# A nanobody interface with the Pam3 plug gp18 domain

The target is a cyanophage baseplate Pam3 plug gp18 domain-containing protein from Secundilactobacillus.

Target sequence: MAQYDTIPCDPNQLPYEYTIIFDGKAYTLGFQYNEFSDQITVSISDDDGLIAREPLVLKQPIFQAVHYKDRLPLIELMPIDESGNEIEVNIDNLNLTVEIADTSTDLTDVGDDDG

Starting nanobody, numbered sequentially: QVQLQESGGGLVQAGGSLTLSCAVSGLTSSINVMGWFRQAPGKEREFVAAIILVNGKTYYTDSVKGRFTISRDNAKNTVFLQMNSLKPEDTAVYYCAAAKYLKRRGDQYNLPADYWGQGTQVTVSS

Computed backbone of the complex, before any changes:
């Protein structure tokens, strides 16, 4: 059984946005490709505008840098590679060997129920 | 388990109106968006309208803007599609759908739906 839900990010469809709901509030999660840095970036916004934009870095949780506490929900997303062979996130491996995992459940109190 | 059941379809003259209903049960906290799709004979299923459950914001495909209205009741058990000024081109099977996200690319909306209803036929005669 998969440990985490994943968020699809098809690199052939970039750029695009999802409206995501967390803790009763709507956010816009946007994905873009930056040709100059050769990075896929993700942004999160609310009705007041952009909150954060970060590159997708393998095994590095995003949106964990210090932001004002009242703007971000308790959410954690992390690019992971189940194969163990990838060294980076790029347009060739995203949504194939590298997936964006929703690891937010690791941020809550220790609970053993995964119903 | 999420279950969706459409009703309200039928035959109507061009220029007429119909209201479709989608009875919703078993919503989980991960379902955030409800919407309507339609499929005409020989065509791909296409997005019609969506509503964000938490804030009530609505979205429409261009061909129905100003004519169709998506809404839901306060008890959150029913989603509606009010269809006015119907045209023969609106003839299709209409499907209710539920999803985690509303996806947007430019001006195009899609609902990567996890759950679908059975569909209800709408036929608009000229």
């Amino acid at each position: 059984m998969a440990q985490y839900d994943t968020i699809p990010c098809d690199p052939n469809q970039l750029p695009y946005e999802y409206t995501i709901i967390f803790d009763g509030k709507a956010y816009t999660l946007g994905f873009q490709y930056n040709e100059f840095s050769d990075q896929i970036t993700v942004s999160i916004s609310d009705d007041d505008g952009l909150i954060a934009r970060e590159p997708l870095v393998l095994k590095q949780p995003i949106f964990q840098a210090v932001h004002y506490k009242d703007r971000l929900p308790l959410i954690e997303l992390m690019p992971i590679d189940e194969s163990g062979n990838e060294i980076e996130v790029n347009i060739d491996n995203l949504n194939l060997t590298v997936e964006i995992a929703d690891t937010s459940t690791d941020l809550t109190d220790v609970g053993d129920d995964d119903g | 388990q999420v279950q969706l059941q459409e009703s309200g379809g039928g035959l109507v003259q061009a220029g007429g109106s119909l209201t479709l209903s989608c009875a919703v049960s078993g919503l989980t906290s991960s379902i955030n968006v409800m919407g309507w799709f339609r499929q005409a004979p020989g065509k791909e299923r296409e997005f019609v309208a969506a509503i964000i459950l938490v804030n009530g914001k609505t979205y429409y495909t261009d061909s129905v803007k100003g004519r169709f209205t998506i809404s839901r009741d306060n008890a959150k058990n029913t989603v509606f599609l009010q269809m006015n000024s119907l045209k023969p081109e609106d003839t299709a099977v209409y499907y209710c759908a539920a999803a985690k996200y509303l996806k947007r690319r430019g001006d195009q909306y899609n609902l990567p739906a996890d759950y679908w209803g059975q569909g209800t036929q709408v036929t608009v005669s000229s």

All structures and binding effects described here come from computation rather than experiment.

## The basic side chains of CDR2 and CDR3

The first step is K57L/K103S/R105Q. The binder's Lys57 forms a salt bridge with target Asp47, while its Lys103 and Arg105 hydrogen-bond to target Gln13 and lie against Tyr16, with Lys103 also reaching Tyr18. Compared with the starting design, the mutant shows a predicted loss of affinity. It has no reliable pose, perhaps because shorter, neutral side chains give up both charge and reach.

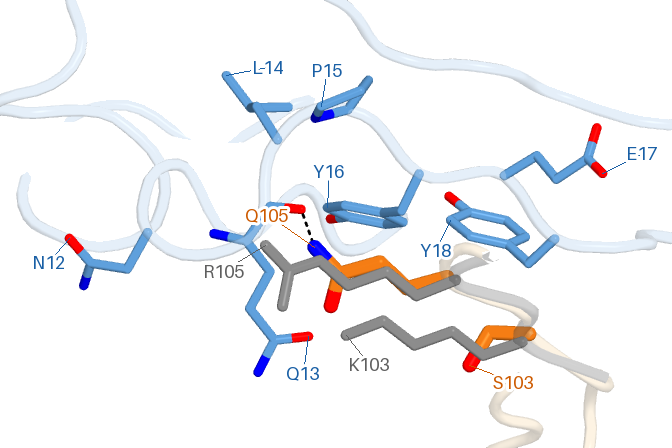
R105Q and K103S near target Gln13, Tyr16 and Tyr18, with old side chains gray, new ones orange and target residues blue. Dashes in these pictures mark polar contacts in a single prediction; the text follows the consensus of the predictions, so the two can differ.

R104N/R105H again replaces Arg105, along with Arg104, which binds target Glu17 through a backbone hydrogen bond and a salt bridge. If these mutations are introduced, the target is expected to find the binder a looser partner. The pose is uncertain, but asparagine cannot supply the salt bridge, a plausible cost.

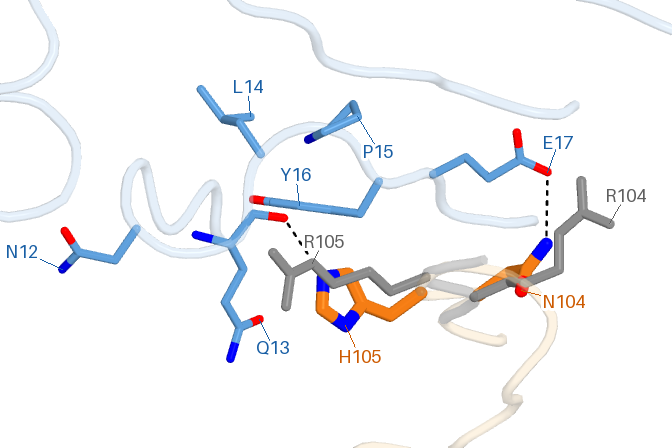
R104N and R105H near target Gln13, Tyr16 and Glu17.

## The rim at target Ile21 and Ala26

In CDR1, Asn32 rests on target Ile21; in CDR2, Asn55 grazes target Ala26. The computed expectation is that N32L/N55G weakens binding. No dependable complex emerges, so although leucine seems a natural neighbor for isoleucine, neither mutation can be judged alone.

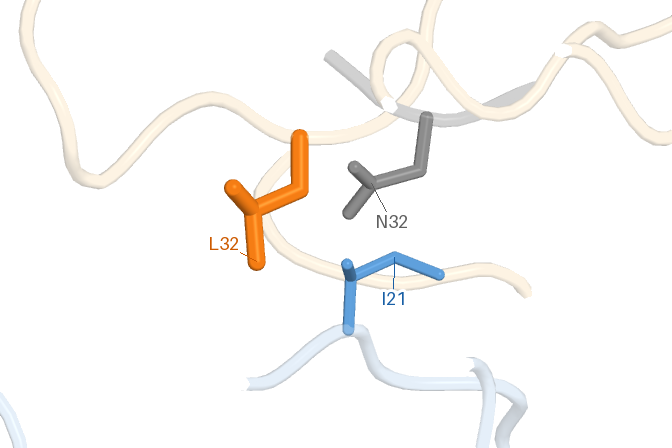
N32L beside target Ile21.

N55H/Y101R changes the same lightly engaged Asn55 and CDR3's Tyr101, which lies against target Tyr18 and Ile20. Modeling suggests that the binder loses affinity. Its placement is unresolved; a flexible, charged arginine probably covers this nonpolar patch less well than a ring.

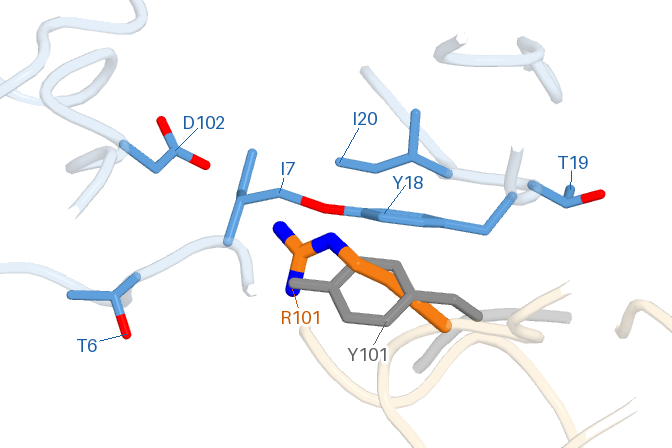
Y101R near target Tyr18, Thr19 and Ile20.

N32D/N55D converts the asparagines beside target Ile21 and Ala26 into acids. It leaves the nanobody a stronger predicted binder and becomes the current lead. The aspartates keep the shape and contacts of the asparagines, so those contacts do not explain the gain.

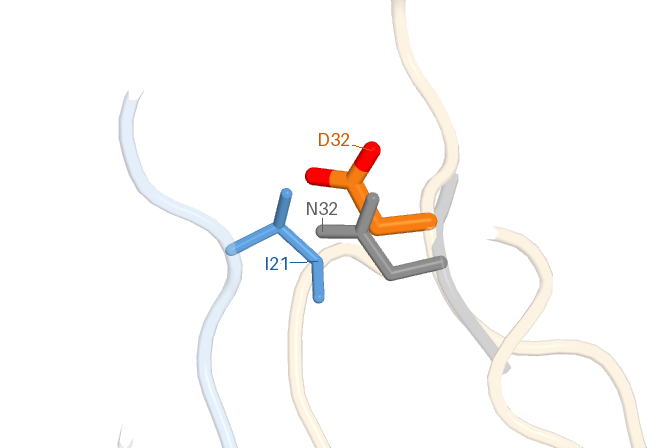
N32D beside target Ile21.

## The target strand from Glu17 to Ile21

The next step is L102F/R104H. The binder's Leu102 and Arg104 pair their backbones with target Thr19 and Glu17, and Arg104 also holds Glu17 by packing and charge. Applied to the current lead, the pair is predicted to be detrimental. The backbone bonds survive, Phe102 leans on Thr19, His104 hydrogen-bonds to it, and binder Arg105 gains a bond to the backbone of target Pro15. These additions apparently fail to repay the lost salt bridge.

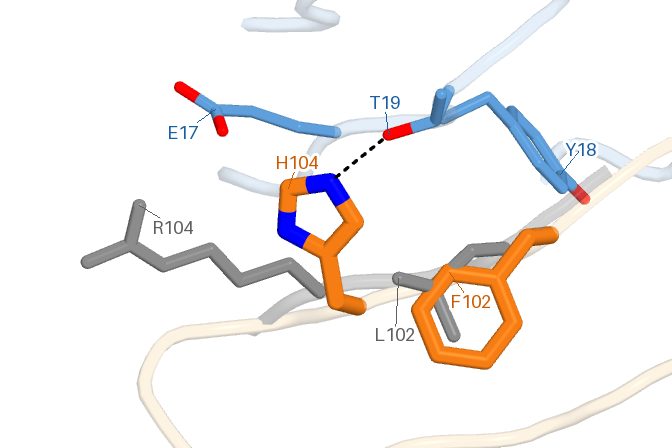
L102F and R104H along target Glu17, Tyr18 and Thr19.

V54E/Y59R alters Val54, which sits against target Ile21 and Gly24, and Tyr59, which has no lasting target contact. Relative to the current lead, the mutant shows a large computed loss of affinity. No trustworthy pose remains. Pressing a carboxylate against nonpolar surface is probably costly, though Arg59 may contribute.

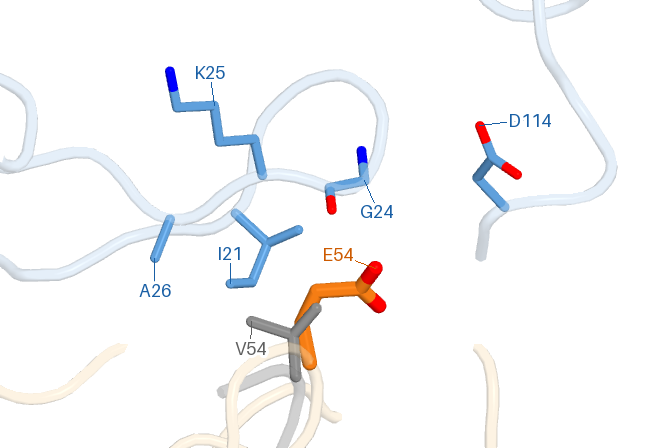
V54E near target Ile21, Gly24 and Ala26.

K57N/R104Y replaces the binder's partners for target Asp47 and Glu17. With these mutations, the target is predicted to find the binder a looser partner. Asn57 only brushes Asp47, while Tyr104 keeps the backbone bond and packing with Glu17. Both salt bridges are gone, which suggests that contact alone cannot substitute for complementary charge.

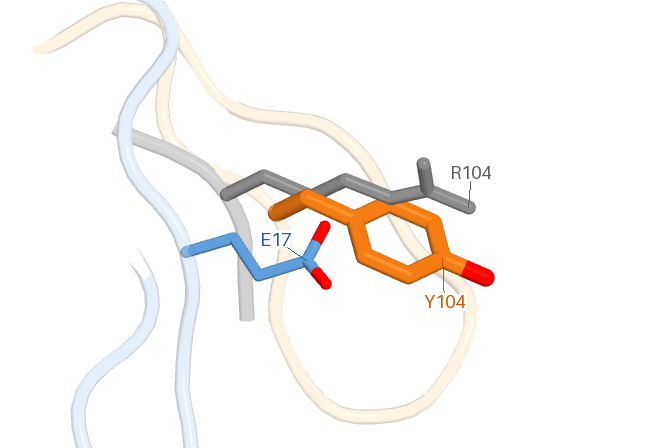
R104Y beside target Glu17.

## Binder Tyr101 and the surrounding loops

Y59K/Y101N changes the noncontacting Tyr59 and Tyr101, whose ring in the current lead touches target Pro8, Tyr18 and Ile20. The expectation is that binding weakens sharply. The mutant cannot be placed reliably, and a small amide would likely leave much of that patch uncovered.

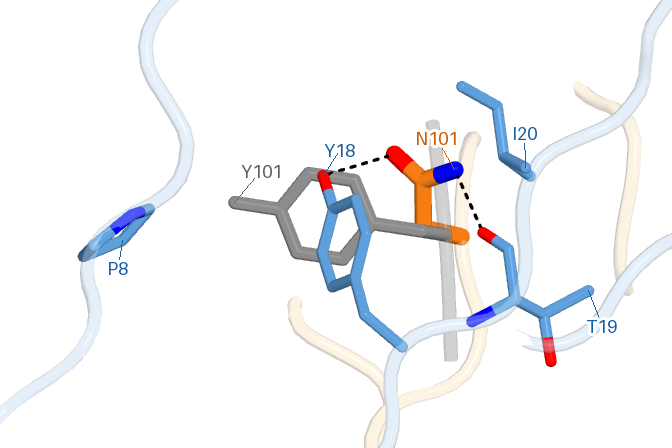
Y101N near target Pro8, Tyr18 and Ile20.

D32R/Y101H reverses the charge beside target Ile21 and puts a different ring in Tyr101's place. Modeling suggests a large loss of affinity, with no settled pose. Histidine may be too small and polar for the patch, or arginine may fit poorly at 32.

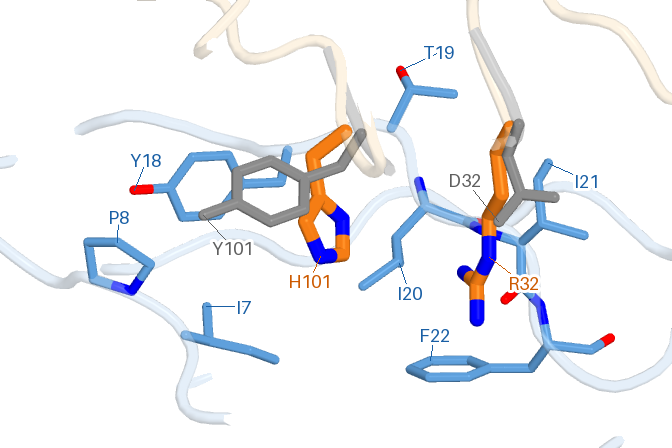
Y101H and D32R near target Tyr18, Ile20 and Ile21, overlaid on the lead's pose.

V54A/Y101R trims the valine against target Ile21 and Gly24 and again replaces the ring over Tyr18 and Ile20. This leaves a much weaker predicted binder whose position is uncertain. Both mutations plausibly sacrifice nonpolar packing.

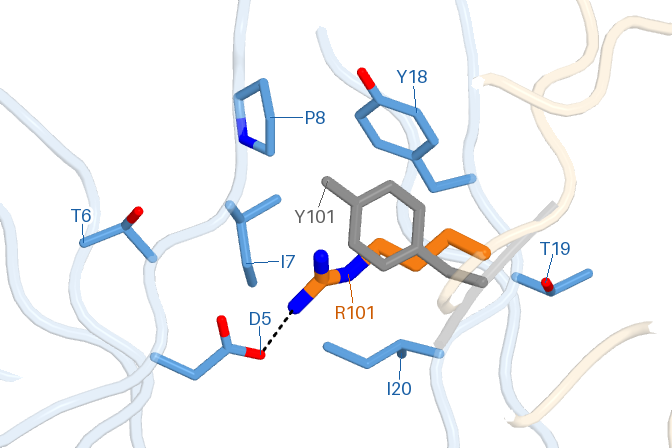
Y101R near target Pro8, Tyr18 and Ile20.

D32F/R104L places hydrophobic residues where Asp32 meets target Ile21 and Arg104 pairs with target Glu17. Applied to this binder, it is predicted to be strongly detrimental. No convincing complex forms. Leucine cannot answer Glu17's charge, and phenylalanine may crowd position 32.

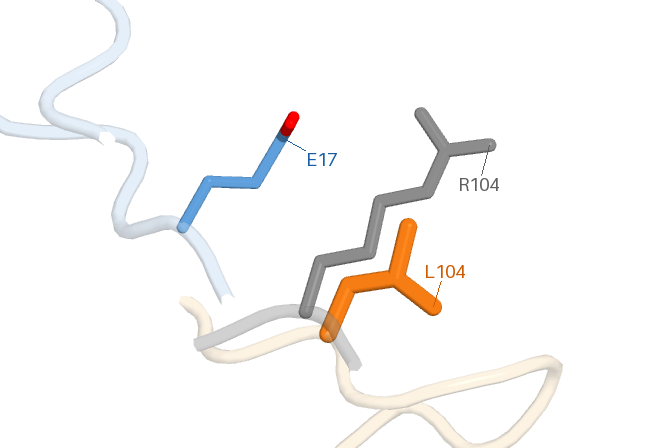
R104L beside target Glu17, overlaid on the lead's pose.

D32R/Y59R puts arginines in place of Asp32, against target Ile21, and the noncontacting Tyr59. Compared with the current lead, the mutant shows a steep predicted fall in affinity and has no secure pose. The target is acidic overall, yet extra positive charge evidently does not help at just any site.

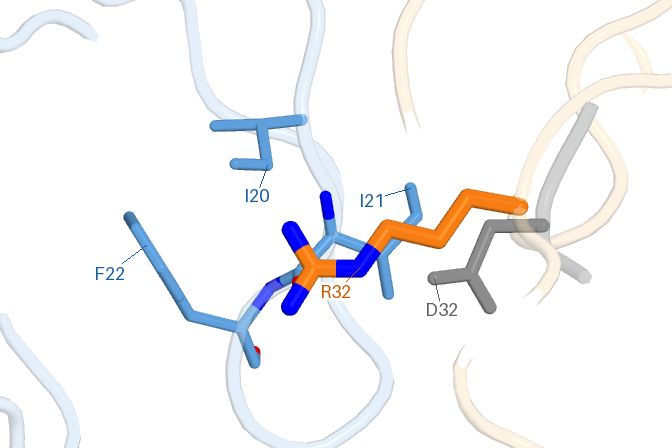
D32R near target Ile20, Ile21 and Phe22, overlaid on the lead's pose.

## The face formed by target Tyr16 and Tyr18

I31V/D32N/K103F shortens the noncontacting Ile31, restores asparagine beside target Ile21, and replaces Lys103, which hydrogen-bonds to target Gln13 and lies along Tyr16 and Tyr18. With these mutations, the target is expected to find the binder a far tighter partner, and this becomes the current lead. Phe103 gives up the hydrogen bond but packs against Pro8 as well as both tyrosines. Val31 stays out of contact and Asn32 still meets Ile21. Fitting a ring among these cyclic side chains is the likeliest explanation, although the step does not isolate it.

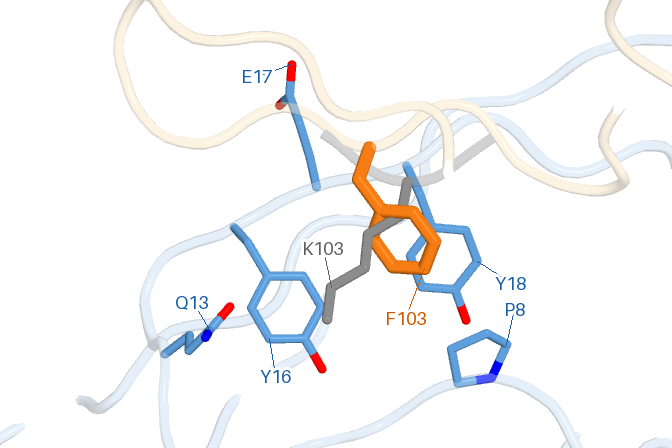
K103F among target Pro8, Gln13, Tyr16 and Tyr18.

L102Y/F103M changes Leu102, backbone-bonded to target Thr19, and the new ring against Pro8, Tyr16 and Tyr18. The prediction is that binding weakens greatly. The pose is undetermined. Methionine is hydrophobic but lacks a flat face, and tyrosine may be too bulky at 102.

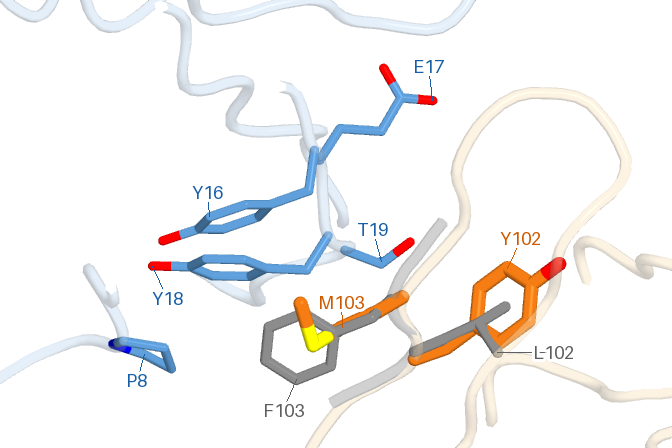
L102Y and F103M near target Tyr16, Tyr18 and Thr19, overlaid on the lead's pose.

Y101V/F103W alters the binder rings that share target Pro8 and Tyr18. Modeling suggests that much affinity is lost, and gives no reliable placement. Valine may fall short of the surface, or tryptophan may overfill the space that phenylalanine occupies.

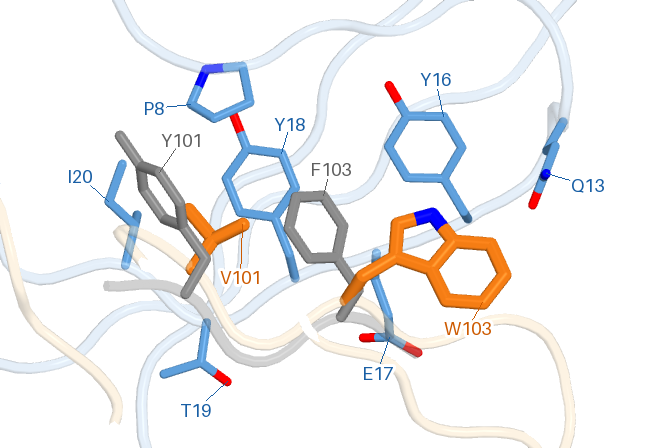
Y101V and F103W near target Pro8, Tyr16, Tyr18 and Ile20.

L102N/R105E replaces Leu102, opposite target Thr19, and Arg105, which bonds to the backbone of target Gln13 and lies against Gln13 and Tyr16. It leaves a far weaker predicted binder, again without a clear pose. Glutamate may be unwelcome on this acidic target, and asparagine, which favors strand geometry less than leucine does, may unsettle the backbone pairing.

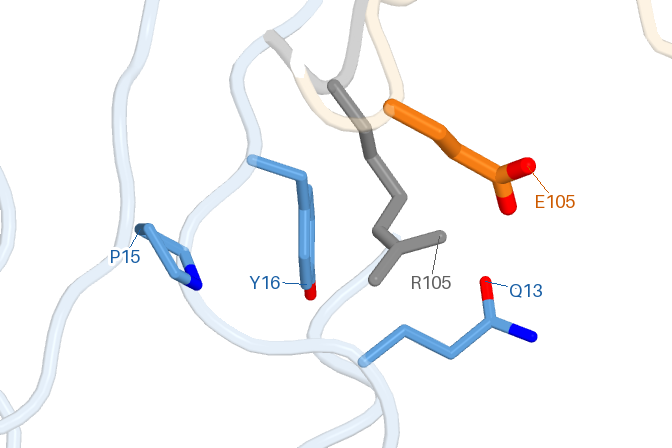
R105E near target Gln13, Pro15 and Tyr16, overlaid on the lead's pose.

A99G/R105Y changes Ala99, which makes no steady target contact, and the same arginine against target Gln13 and Tyr16. Applied to this binder, it is predicted to be beneficial and becomes the current lead. Tyr105 packs on both residues without the hydrogen bond, so broad packing may matter more here than charge. Gly99 remains out of contact but could help by relaxing the loop.

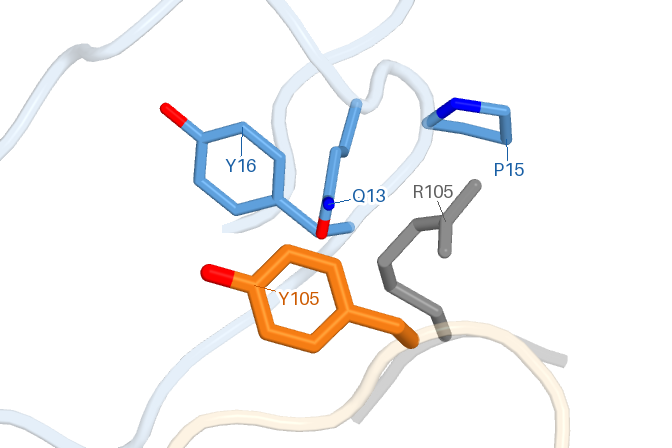
R105Y near target Gln13, Pro15 and Tyr16.

## The interface as a whole

The best design carries I31V/N55D/A99G/K103F/R105Y. It has a confidently modeled interface and is predicted to bind far better than the starting nanobody.

Final sequence: QVQLQESGGGLVQAGGSLTLSCAVSGLTSSVNVMGWFRQAPGKEREFVAAIILVDGKTYYTDSVKGRFTISRDNAKNTVFLQMNSLKPEDTAVYYCAAGKYLFRYGDQYNLPADYWGQGTQVTVSS

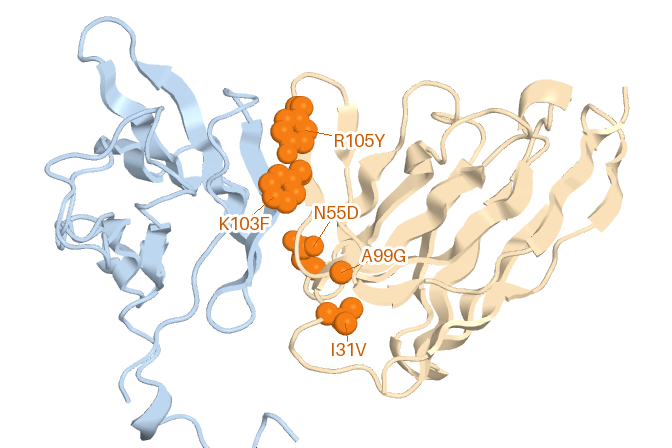
The final complex, with the target pale blue, the binder pale orange and side chains that differ from the start as orange spheres.

The predictions favor a CDR3 that pairs with the target's strand, with the backbones of binder Leu102 and Arg104 bonded to target Thr19 and Glu17. Between and beside them, they favor aromatic side chains: Tyr101 over target Pro8, Tyr18 and Ile20, Phe103 against Pro8, Tyr16 and Tyr18, and Tyr105 against Gln13 and Tyr16. Positive charge is favored where it meets an acid, with binder Arg104 at target Glu17 and Lys57 at Asp47.

At the rim, the models keep compact side chains: binder Asn32 on target Ile21, Ile52 on Thr19, and Val54 on Ile21, Gly24 and Ala26. Binder Asp55 is retained, but it sits near the like charge of target Asp47, and its individual value is unproven.

Because mutations always come in groups, the cautions are inferences. The predictions argue against losing either salt bridge, replacing Tyr101 or Leu102, exchanging Phe103 for methionine or tryptophan, enlarging position 32, shrinking or charging position 54, and placing a basic residue at 59 or an acid at 105.